Q: What surface does this nanobody cover on its target, a single-stranded DNA-binding protein from a viral metagenome?

Target: MDKRHPIPANFTPRSHVRLSGIVKARGNAEFAPLTRQKVCRVELEVGDLDVNVMACGDLADNLACLLSGSLVRITGPLNILRWETGDGTIHERVGISVEELHVEQQT

Starting nanobody: QVQLVESGGGLVQPGGSLRLSCAASRSIFRTNVLGWYRQAPGKERESVASHFPSGRTLYADSVKGRFTISRDNAKNTVYLQMNSLKPEDTAVYYCTTFRMIFMEQSWGQGTQVTVSS

A: It covers a target loop, Pro33 to Thr35, and a strand surface where Val39, Met54 and Leu81 mix with Arg41, Asn52 and Arg93. All three CDRs meet the loop, and CDR3 lies across the strands. Numbering is sequential along each chain, with no antibody scheme. Every structure and every effect discussed here is computed, not measured.

Q: Each round alters the reference, the best binder so far. What happens with tryptophan in place of both Ser50 and Tyr59, and aspartate in place of Phe102?

A: A large predicted loss, with no reliable pose. In the reference, Ser50 hydrogen-bonds to the backbone of target Leu34, Tyr59's backbone bonds to target Arg36, and Phe102 rests on target Asn52, Leu81 and Arg93 to Gly95. Crowding the loop or swapping that ring for a charge could each hurt.

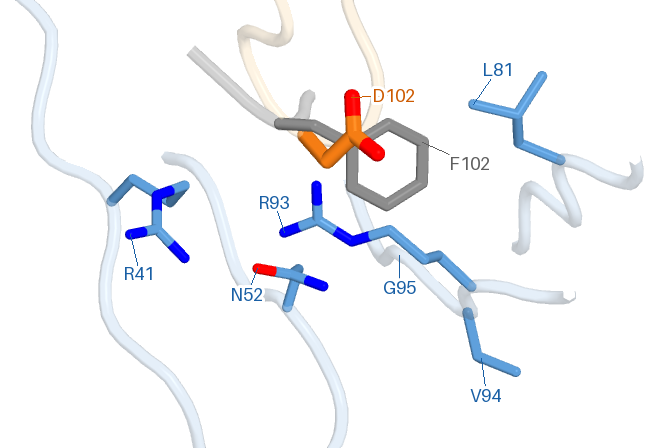
Aspartate in place of Phe102, overlaid on the reference pose near target Leu81 and Arg93, with the old side chain gray, the new orange and the target blue. The close-ups each come from a single predicted structure, whose polar contacts are dashed; only those that persist from model to model count as bonds in the text.

Q: And aspartate in place of Ser54, with leucine in place of both Phe98 and Met103?

A: This ranks higher and becomes the reference. Position 54 has no lasting contact either way. Leu98 keeps only target Pro33, giving up Ala32 and Thr35, while Leu103 retains target Val39 and Arg41. Binder Ile101 gains a backbone hydrogen bond to target Asn52 and contact with Asn79. CDR3 may settle better, though no single replacement can be credited.

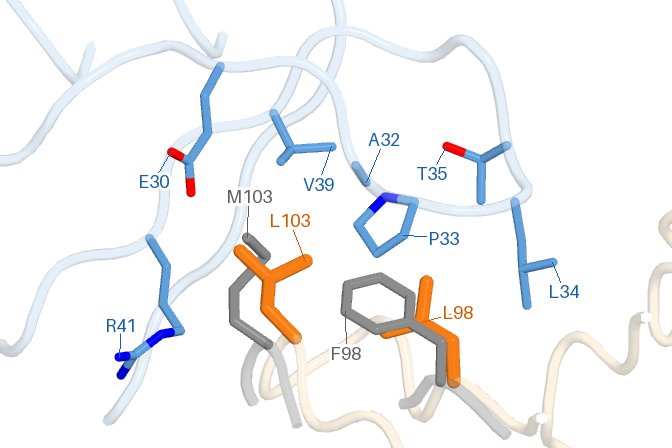
Leucine in place of Phe98 and Met103, with target Pro33, Val39 and Arg41.

Q: What about aspartate in place of Gly35, in CDR1?

A: Predicted binding is sharply reduced, and no convincing pose emerges. The glycine just grazes target Leu34, which binder Val33, Tyr37, Ser50 and Thr96 surround. Aspartate probably forces bulk and charge into the space that leucine needs.

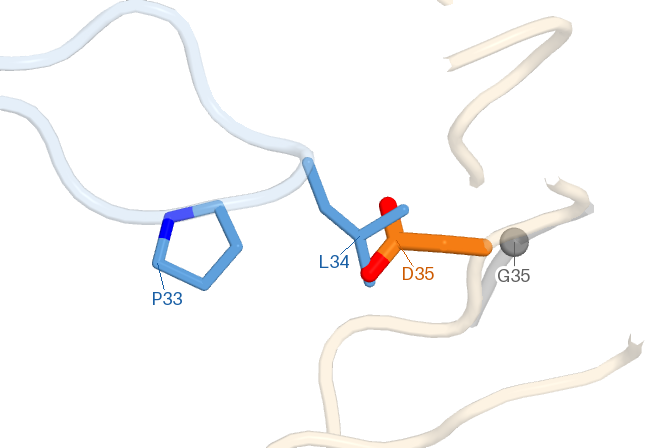
Aspartate in place of Gly35, overlaid on the reference pose by target Pro33 and Leu34.

Q: Phenylalanine in place of Leu58, and valine in place of Leu103?

A: The design ranks far lower, and its placement is uncertain. Leu58 normally lies against target Thr35 and Arg36, and Leu103 against target Val39 and Arg41. Both replacements stay hydrophobic, so shape may matter: the ring is bulkier, and valine reaches less far.

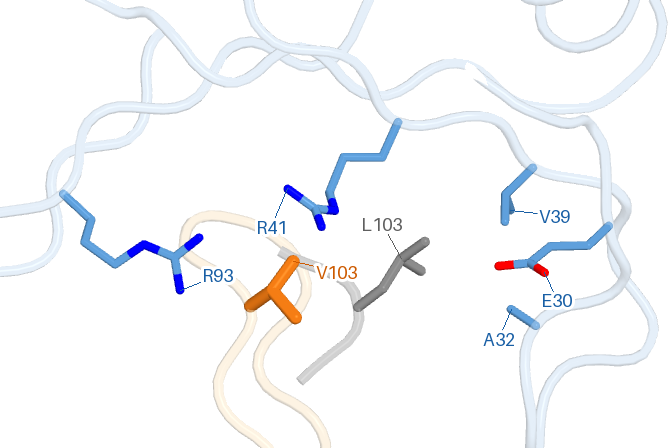
Valine in place of Leu103, overlaid on the reference pose near target Val39 and Arg41.

Q: How about serine in place of Arg56, methionine in place of Leu98 and leucine in place of Gln105?

A: The modelled interface deteriorates badly, leaving no dependable pose. Arg56 only brushes target Gln37 in the reference, whereas Leu98 and Gln105 both meet target Pro33. Disturbing the fit around that proline is one possible cause.

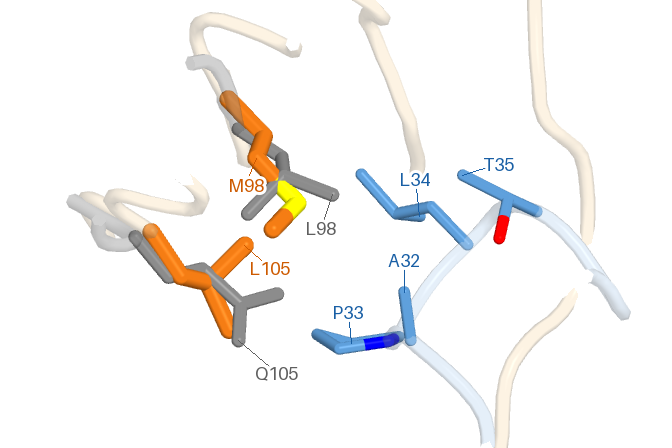
Methionine in place of Leu98 and leucine in place of Gln105, overlaid on the reference pose around target Pro33.

Q: Glutamate in place of Arg26, valine in place of Ile101 and lysine in place of Leu103?

A: The predicted loss is large, and the pose is unresolved. Arg26, bonded to target Glu84's backbone at the start, has no stable partner in this reference. Valine shortens the side chain lying on target Asn79 and Gly95 to Ser97, and lysine would bring positive charge beside target Arg41, a plausible source of repulsion.

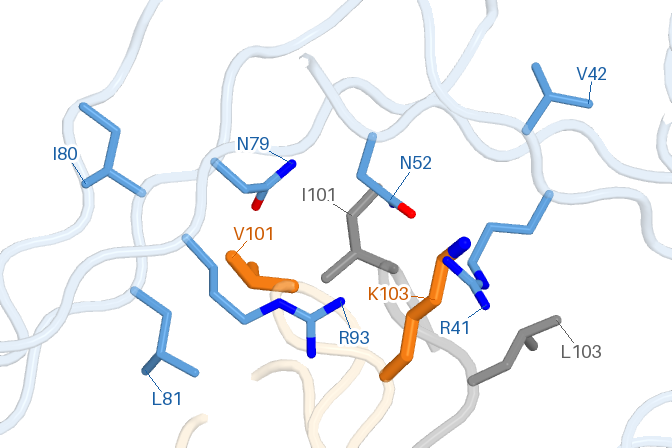
Valine in place of Ile101 and lysine in place of Leu103, overlaid on the reference pose near target Arg41, Asn52 and Asn79.

Q: What follows from lysine in place of Leu58, histidine in place of Tyr59 and leucine in place of Ile101?

A: It ranks much lower, without a trustworthy pose. Positions 58 and 59 adjoin target Arg36, which may repel lysine. Leucine also branches differently from isoleucine and might fit the target's strands less well.

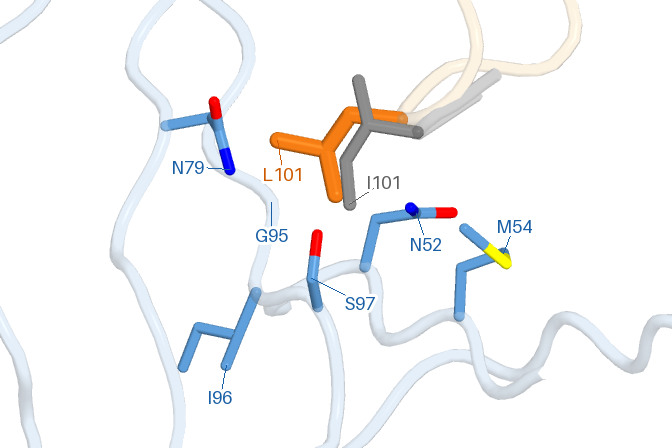
Leucine in place of Ile101, overlaid on the reference pose near target Asn52, Asn79 and Gly95.

Q: Alanine in place of Leu58, valine in place of Leu98 and serine in place of Leu103?

A: Predicted binding is greatly reduced, and the binder finds no clear position. Each side chain shrinks, presumably withdrawing nonpolar cover from target Thr35, Pro33 and Val39 respectively.

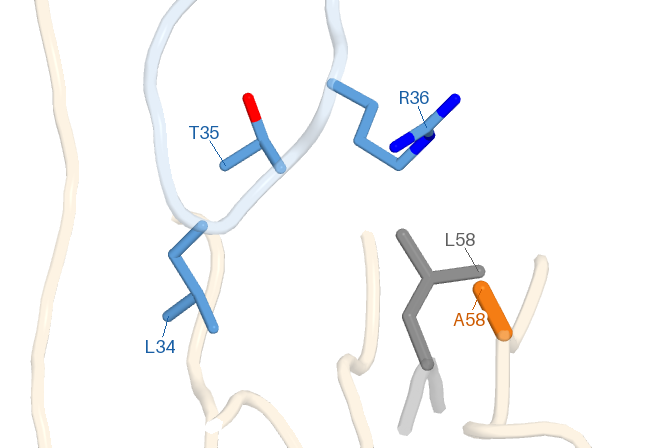
Alanine in place of Leu58, with target Leu34, Thr35 and Arg36.

Q: What of phenylalanine in place of the binder's Leu34, and leucine in place of Phe52?

A: A predicted gain, and both carry into the new reference. Either side chain at binder position 34 only skims target Leu34. Phe52 rested on target Thr35, whereas Leu52 just grazes target Leu34 and Gln37, and binder Met100 also leaves Thr35. These contacts do not explain the gain.

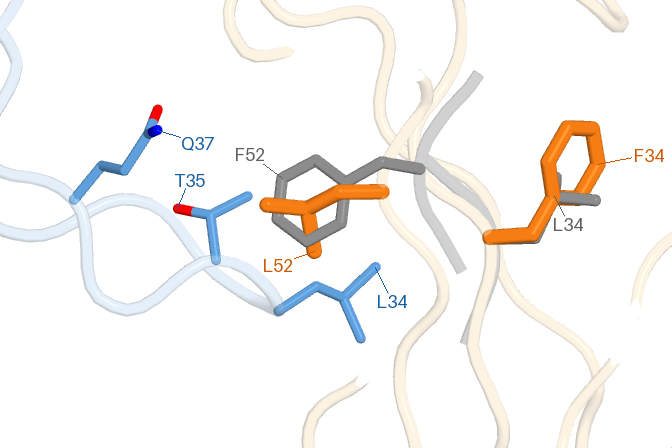
Leucine in place of Phe52 and phenylalanine in place of binder Leu34, with target Leu34, Thr35 and Gln37.

Q: And glutamate in place of Arg99, in CDR3?

A: The modelled interface improves, making this the reference. Both side chains lie against target Leu81, but binder Phe29 now packs on target Leu81, Arg82 and Trp83. Binder Ile101 releases target Ile96 and Ser97, and Phe102 releases Gly95. A negative charge may suit this arginine-rich surface better, although Glu99 forms no salt bridge with it.

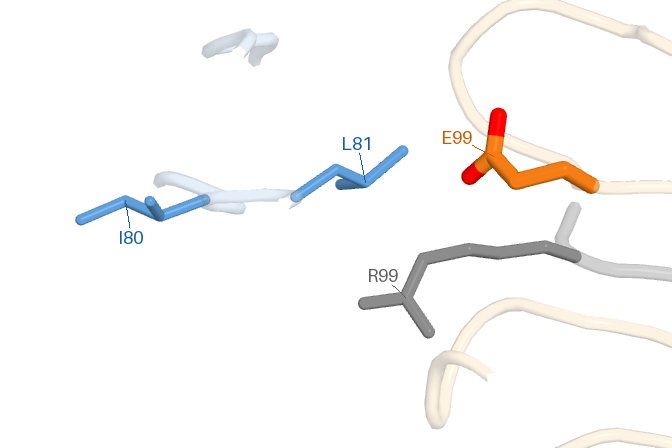
Glutamate in place of Arg99, with target Ile80 and Leu81.

Q: Alanine in place of Arg30, and isoleucine in place of Ser50?

A: The pair ranks lower. Position 30 has no regular partner before or after. Ile50 still meets target Leu34, as Leu98 now does, but lacks serine's hydroxyl and its backbone hydrogen bond. Binder Leu58 and Met100 lose their reference contacts with target Thr35, and Phe102 its backbone bond to target Arg41. Extra hydrophobic contact seems not to compensate.

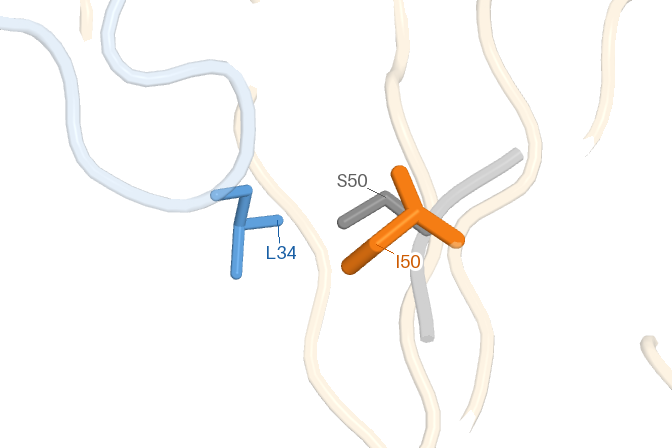
Isoleucine in place of Ser50, with target Leu34.

Q: Isoleucine in place of Phe29, and tryptophan in place of Phe102?

A: Predicted binding is reduced. Ile29 gives up target Leu81 to Trp83, while binder Arg26 loses Trp83 and Glu99 loses Leu81. Trp102 keeps the old ring's packing and adds target Gly95, but drops the backbone bond to target Arg41. Either replacement could be responsible.

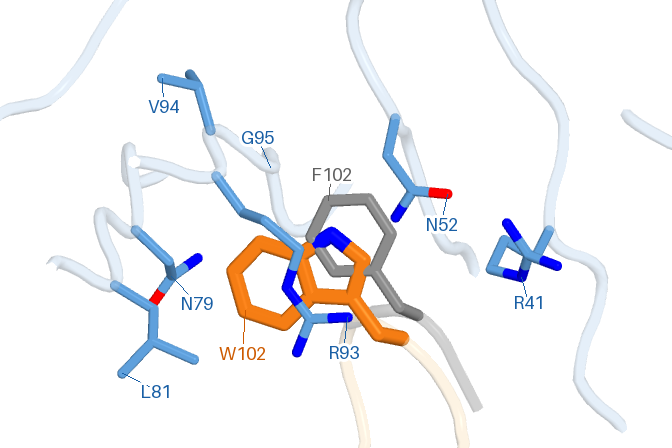
Tryptophan in place of Phe102, with target Arg41, Asn52, Leu81 and Arg93.

Q: What about serine in place of Arg30 and glycine in place of Thr31?

A: A large predicted loss. Position 30 remains without a partner, and glycine loses threonine's light touch on target Asn79 and Leu81. Binder Arg26 and Phe29 leave target Trp83, Ile101's bond to target Asn52 disappears, and binder Lys64 nears the like-charged target Arg36. Perhaps a more flexible CDR1 unsettles the wider interface.

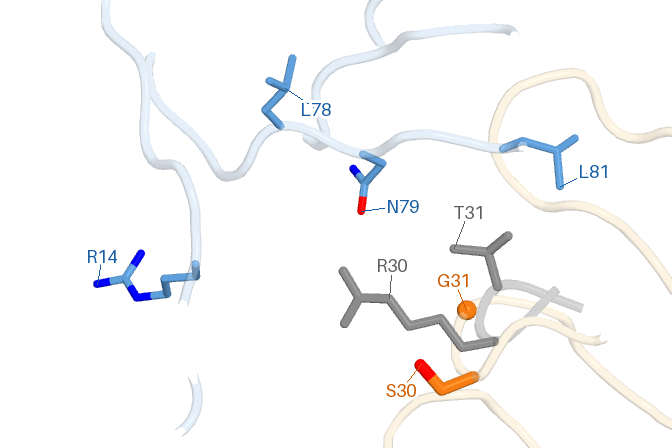
Glycine in place of Thr31 and serine in place of Arg30, with target Asn79 and Leu81.

Q: Threonine in place of Arg26, tyrosine in place of Leu52 and asparagine in place of Tyr59?

A: The modelled interface deteriorates. Thr26 loses target Trp83, and Asn59 a faint contact with target Arg36. Tyr52 hydrogen-bonds to the backbone of target Leu34, but binder Ser50 loses that residue altogether and Val33 leaves target Thr35. The new bond appears to be an exchange, and added CDR3 packing on target Cys40 and Arg41 does not offset the losses.

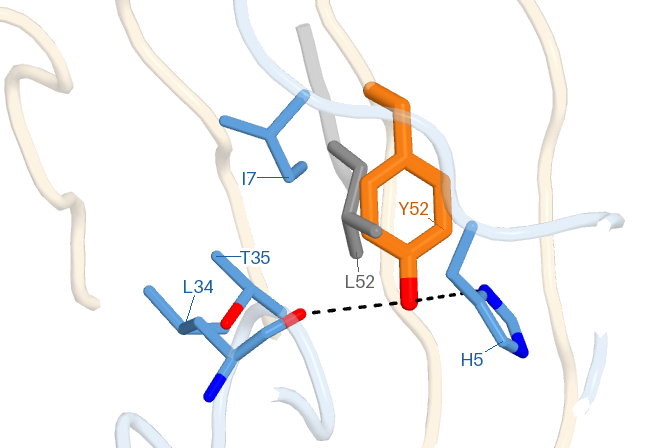
Tyrosine in place of Leu52, with target Leu34 and Thr35.

Q: Isoleucine in place of Arg26, lysine in place of Leu52 and glycine in place of Leu58?

A: This ranks far lower. Ile26 merely brushes target Trp83 and Glu84. Lys52 reaches target Thr35, but Gly58 and Met100 lose it. Binder Phe29 leaves target Leu81 and Arg82, although Ile101 picks up Leu81. Packing appears to thin at both ends of the site.

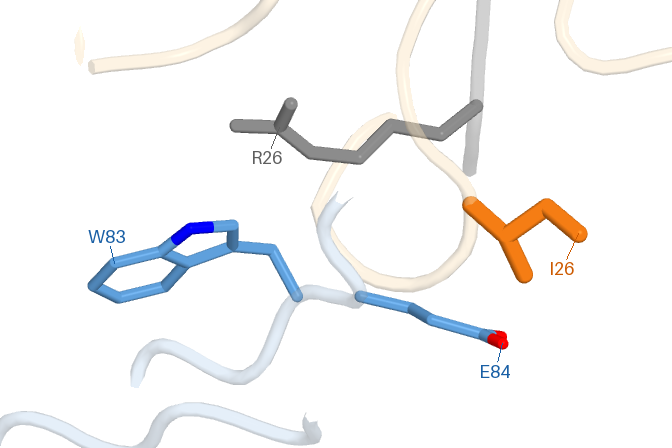
Isoleucine in place of Arg26, with target Trp83 and Glu84.

Q: How do glycine in place of Arg56 and histidine in place of Leu98 fare?

A: They bring a predicted loss. Gly56 drops a marginal contact with target Gln37. His98 keeps target Pro33 and adds packing and a hydrogen bond to Leu34's backbone, but the binder shifts. Its Ile101 gains target Val39, Arg41 and Met54, while Arg26 leaves target Trp83, and Phe29 and Glu99 leave Leu81. The shift may cost more than the bond provides.

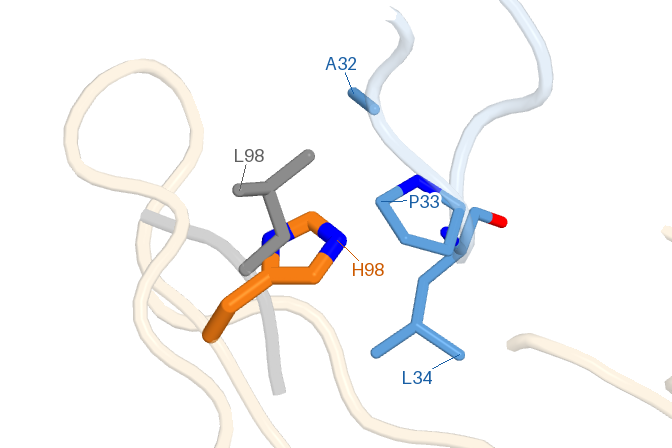
Histidine in place of Leu98, with target Ala32, Pro33 and Leu34.

Q: Aspartate in place of Arg26, proline in place of Phe34 and threonine in place of Ile101?

A: Predicted binding is heavily reduced, with no credible pose. Aspartate is much shorter than the arginine lying on target Trp83, proline could distort the binder's strand near target Leu34, and threonine offers less nonpolar surface to target Asn79 and Gly95.

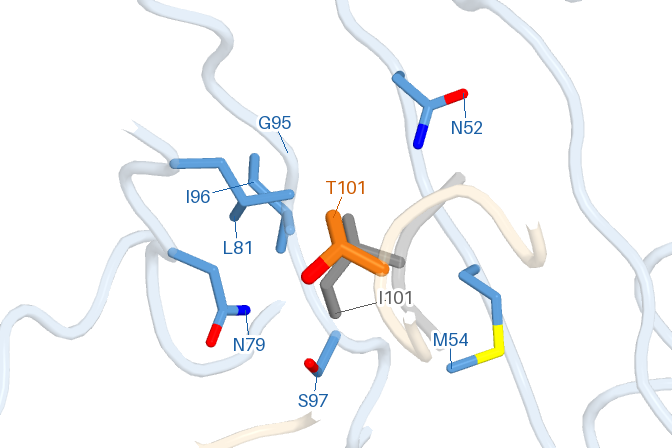
Threonine in place of Ile101, overlaid on the reference pose near target Asn52, Asn79 and Gly95.

Q: Leucine in place of Phe34, glutamate in place of Leu58 and proline in place of Leu103?

A: The ranking is much lower, and no pose is well supported. Position 34, marginal to the interface, simply reverts. Glutamate puts charge where leucine covers target Thr35, and proline may bend CDR3 away from target Val39, Arg41 and Met54.

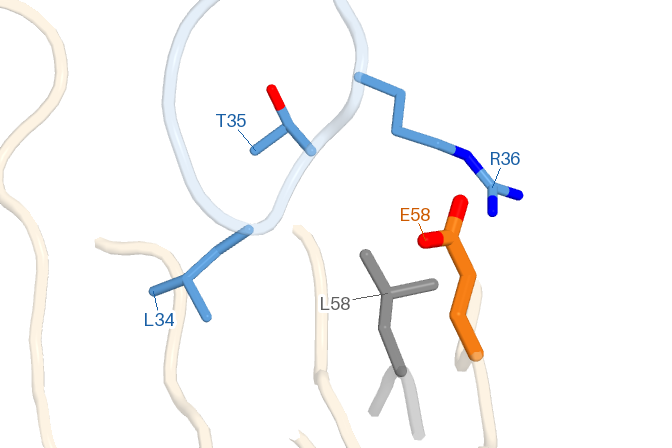
Glutamate in place of Leu58, with target Leu34, Thr35 and Arg36.

Q: And proline in place of Phe29, in CDR1?

A: It ranks lower. The ring's packing on target Leu81, Arg82 and Trp83 dwindles to a slight touch on Leu81, though binder Leu52 gains target Thr35. Since isoleucine also lost this patch, a large aromatic side chain probably suits it.

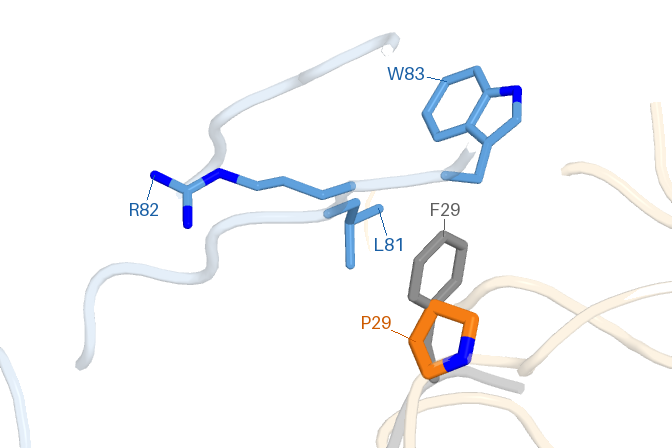
Proline in place of Phe29, with target Leu81, Arg82 and Trp83.

Q: Which design stands highest overall?

A: The one completed by glutamate in place of Arg99, which also carries Phe34, Leu52, Asp54, Leu98 and Leu103. It ranks far higher than the start, with moderate confidence in its predicted interface.

Its sequence: QVQLVESGGGLVQPGGSLRLSCAASRSIFRTNVFGWYRQAPGKERESVASHLPDGRTLYADSVKGRFTISRDNAKNTVYLQMNSLKPEDTAVYYCTTLEMIFLEQSWGQGTQVTVSS

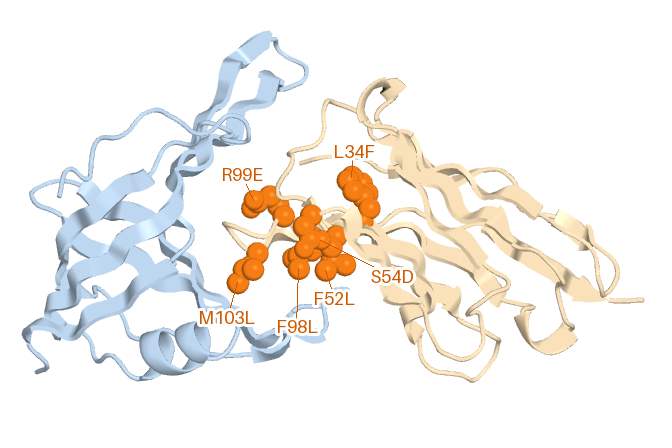
The whole complex, with the target pale blue, the binder pale orange and side chains that differ from the start as orange spheres.

Q: What does this target want from a binder?

A: Around the target's Pro33 to Thr35 loop, the predictions favor room at binder Gly35, a small hydrogen-bond donor at Ser50, and aliphatic packing from Val33, Leu58 and Leu98. Across the strands, they favor hydrophobic Met100, Ile101, Phe102 and Leu103, with backbone bonds to target Asn52 and Arg41 and a salt bridge from Glu104 to target Arg93. Near target Leu81 to Trp83, they favor aromatic Phe29, long Arg26 and glutamate over arginine at 99.

They disfavor charge beside target Leu34, shorter or polar side chains in CDR3's hydrophobic stretch, and new hydrogen bonds that come at the expense of existing packing. Only the preferences at binder positions 29, 35 and 99 rest on lone replacements; the others are inferred from contacts and combined changes.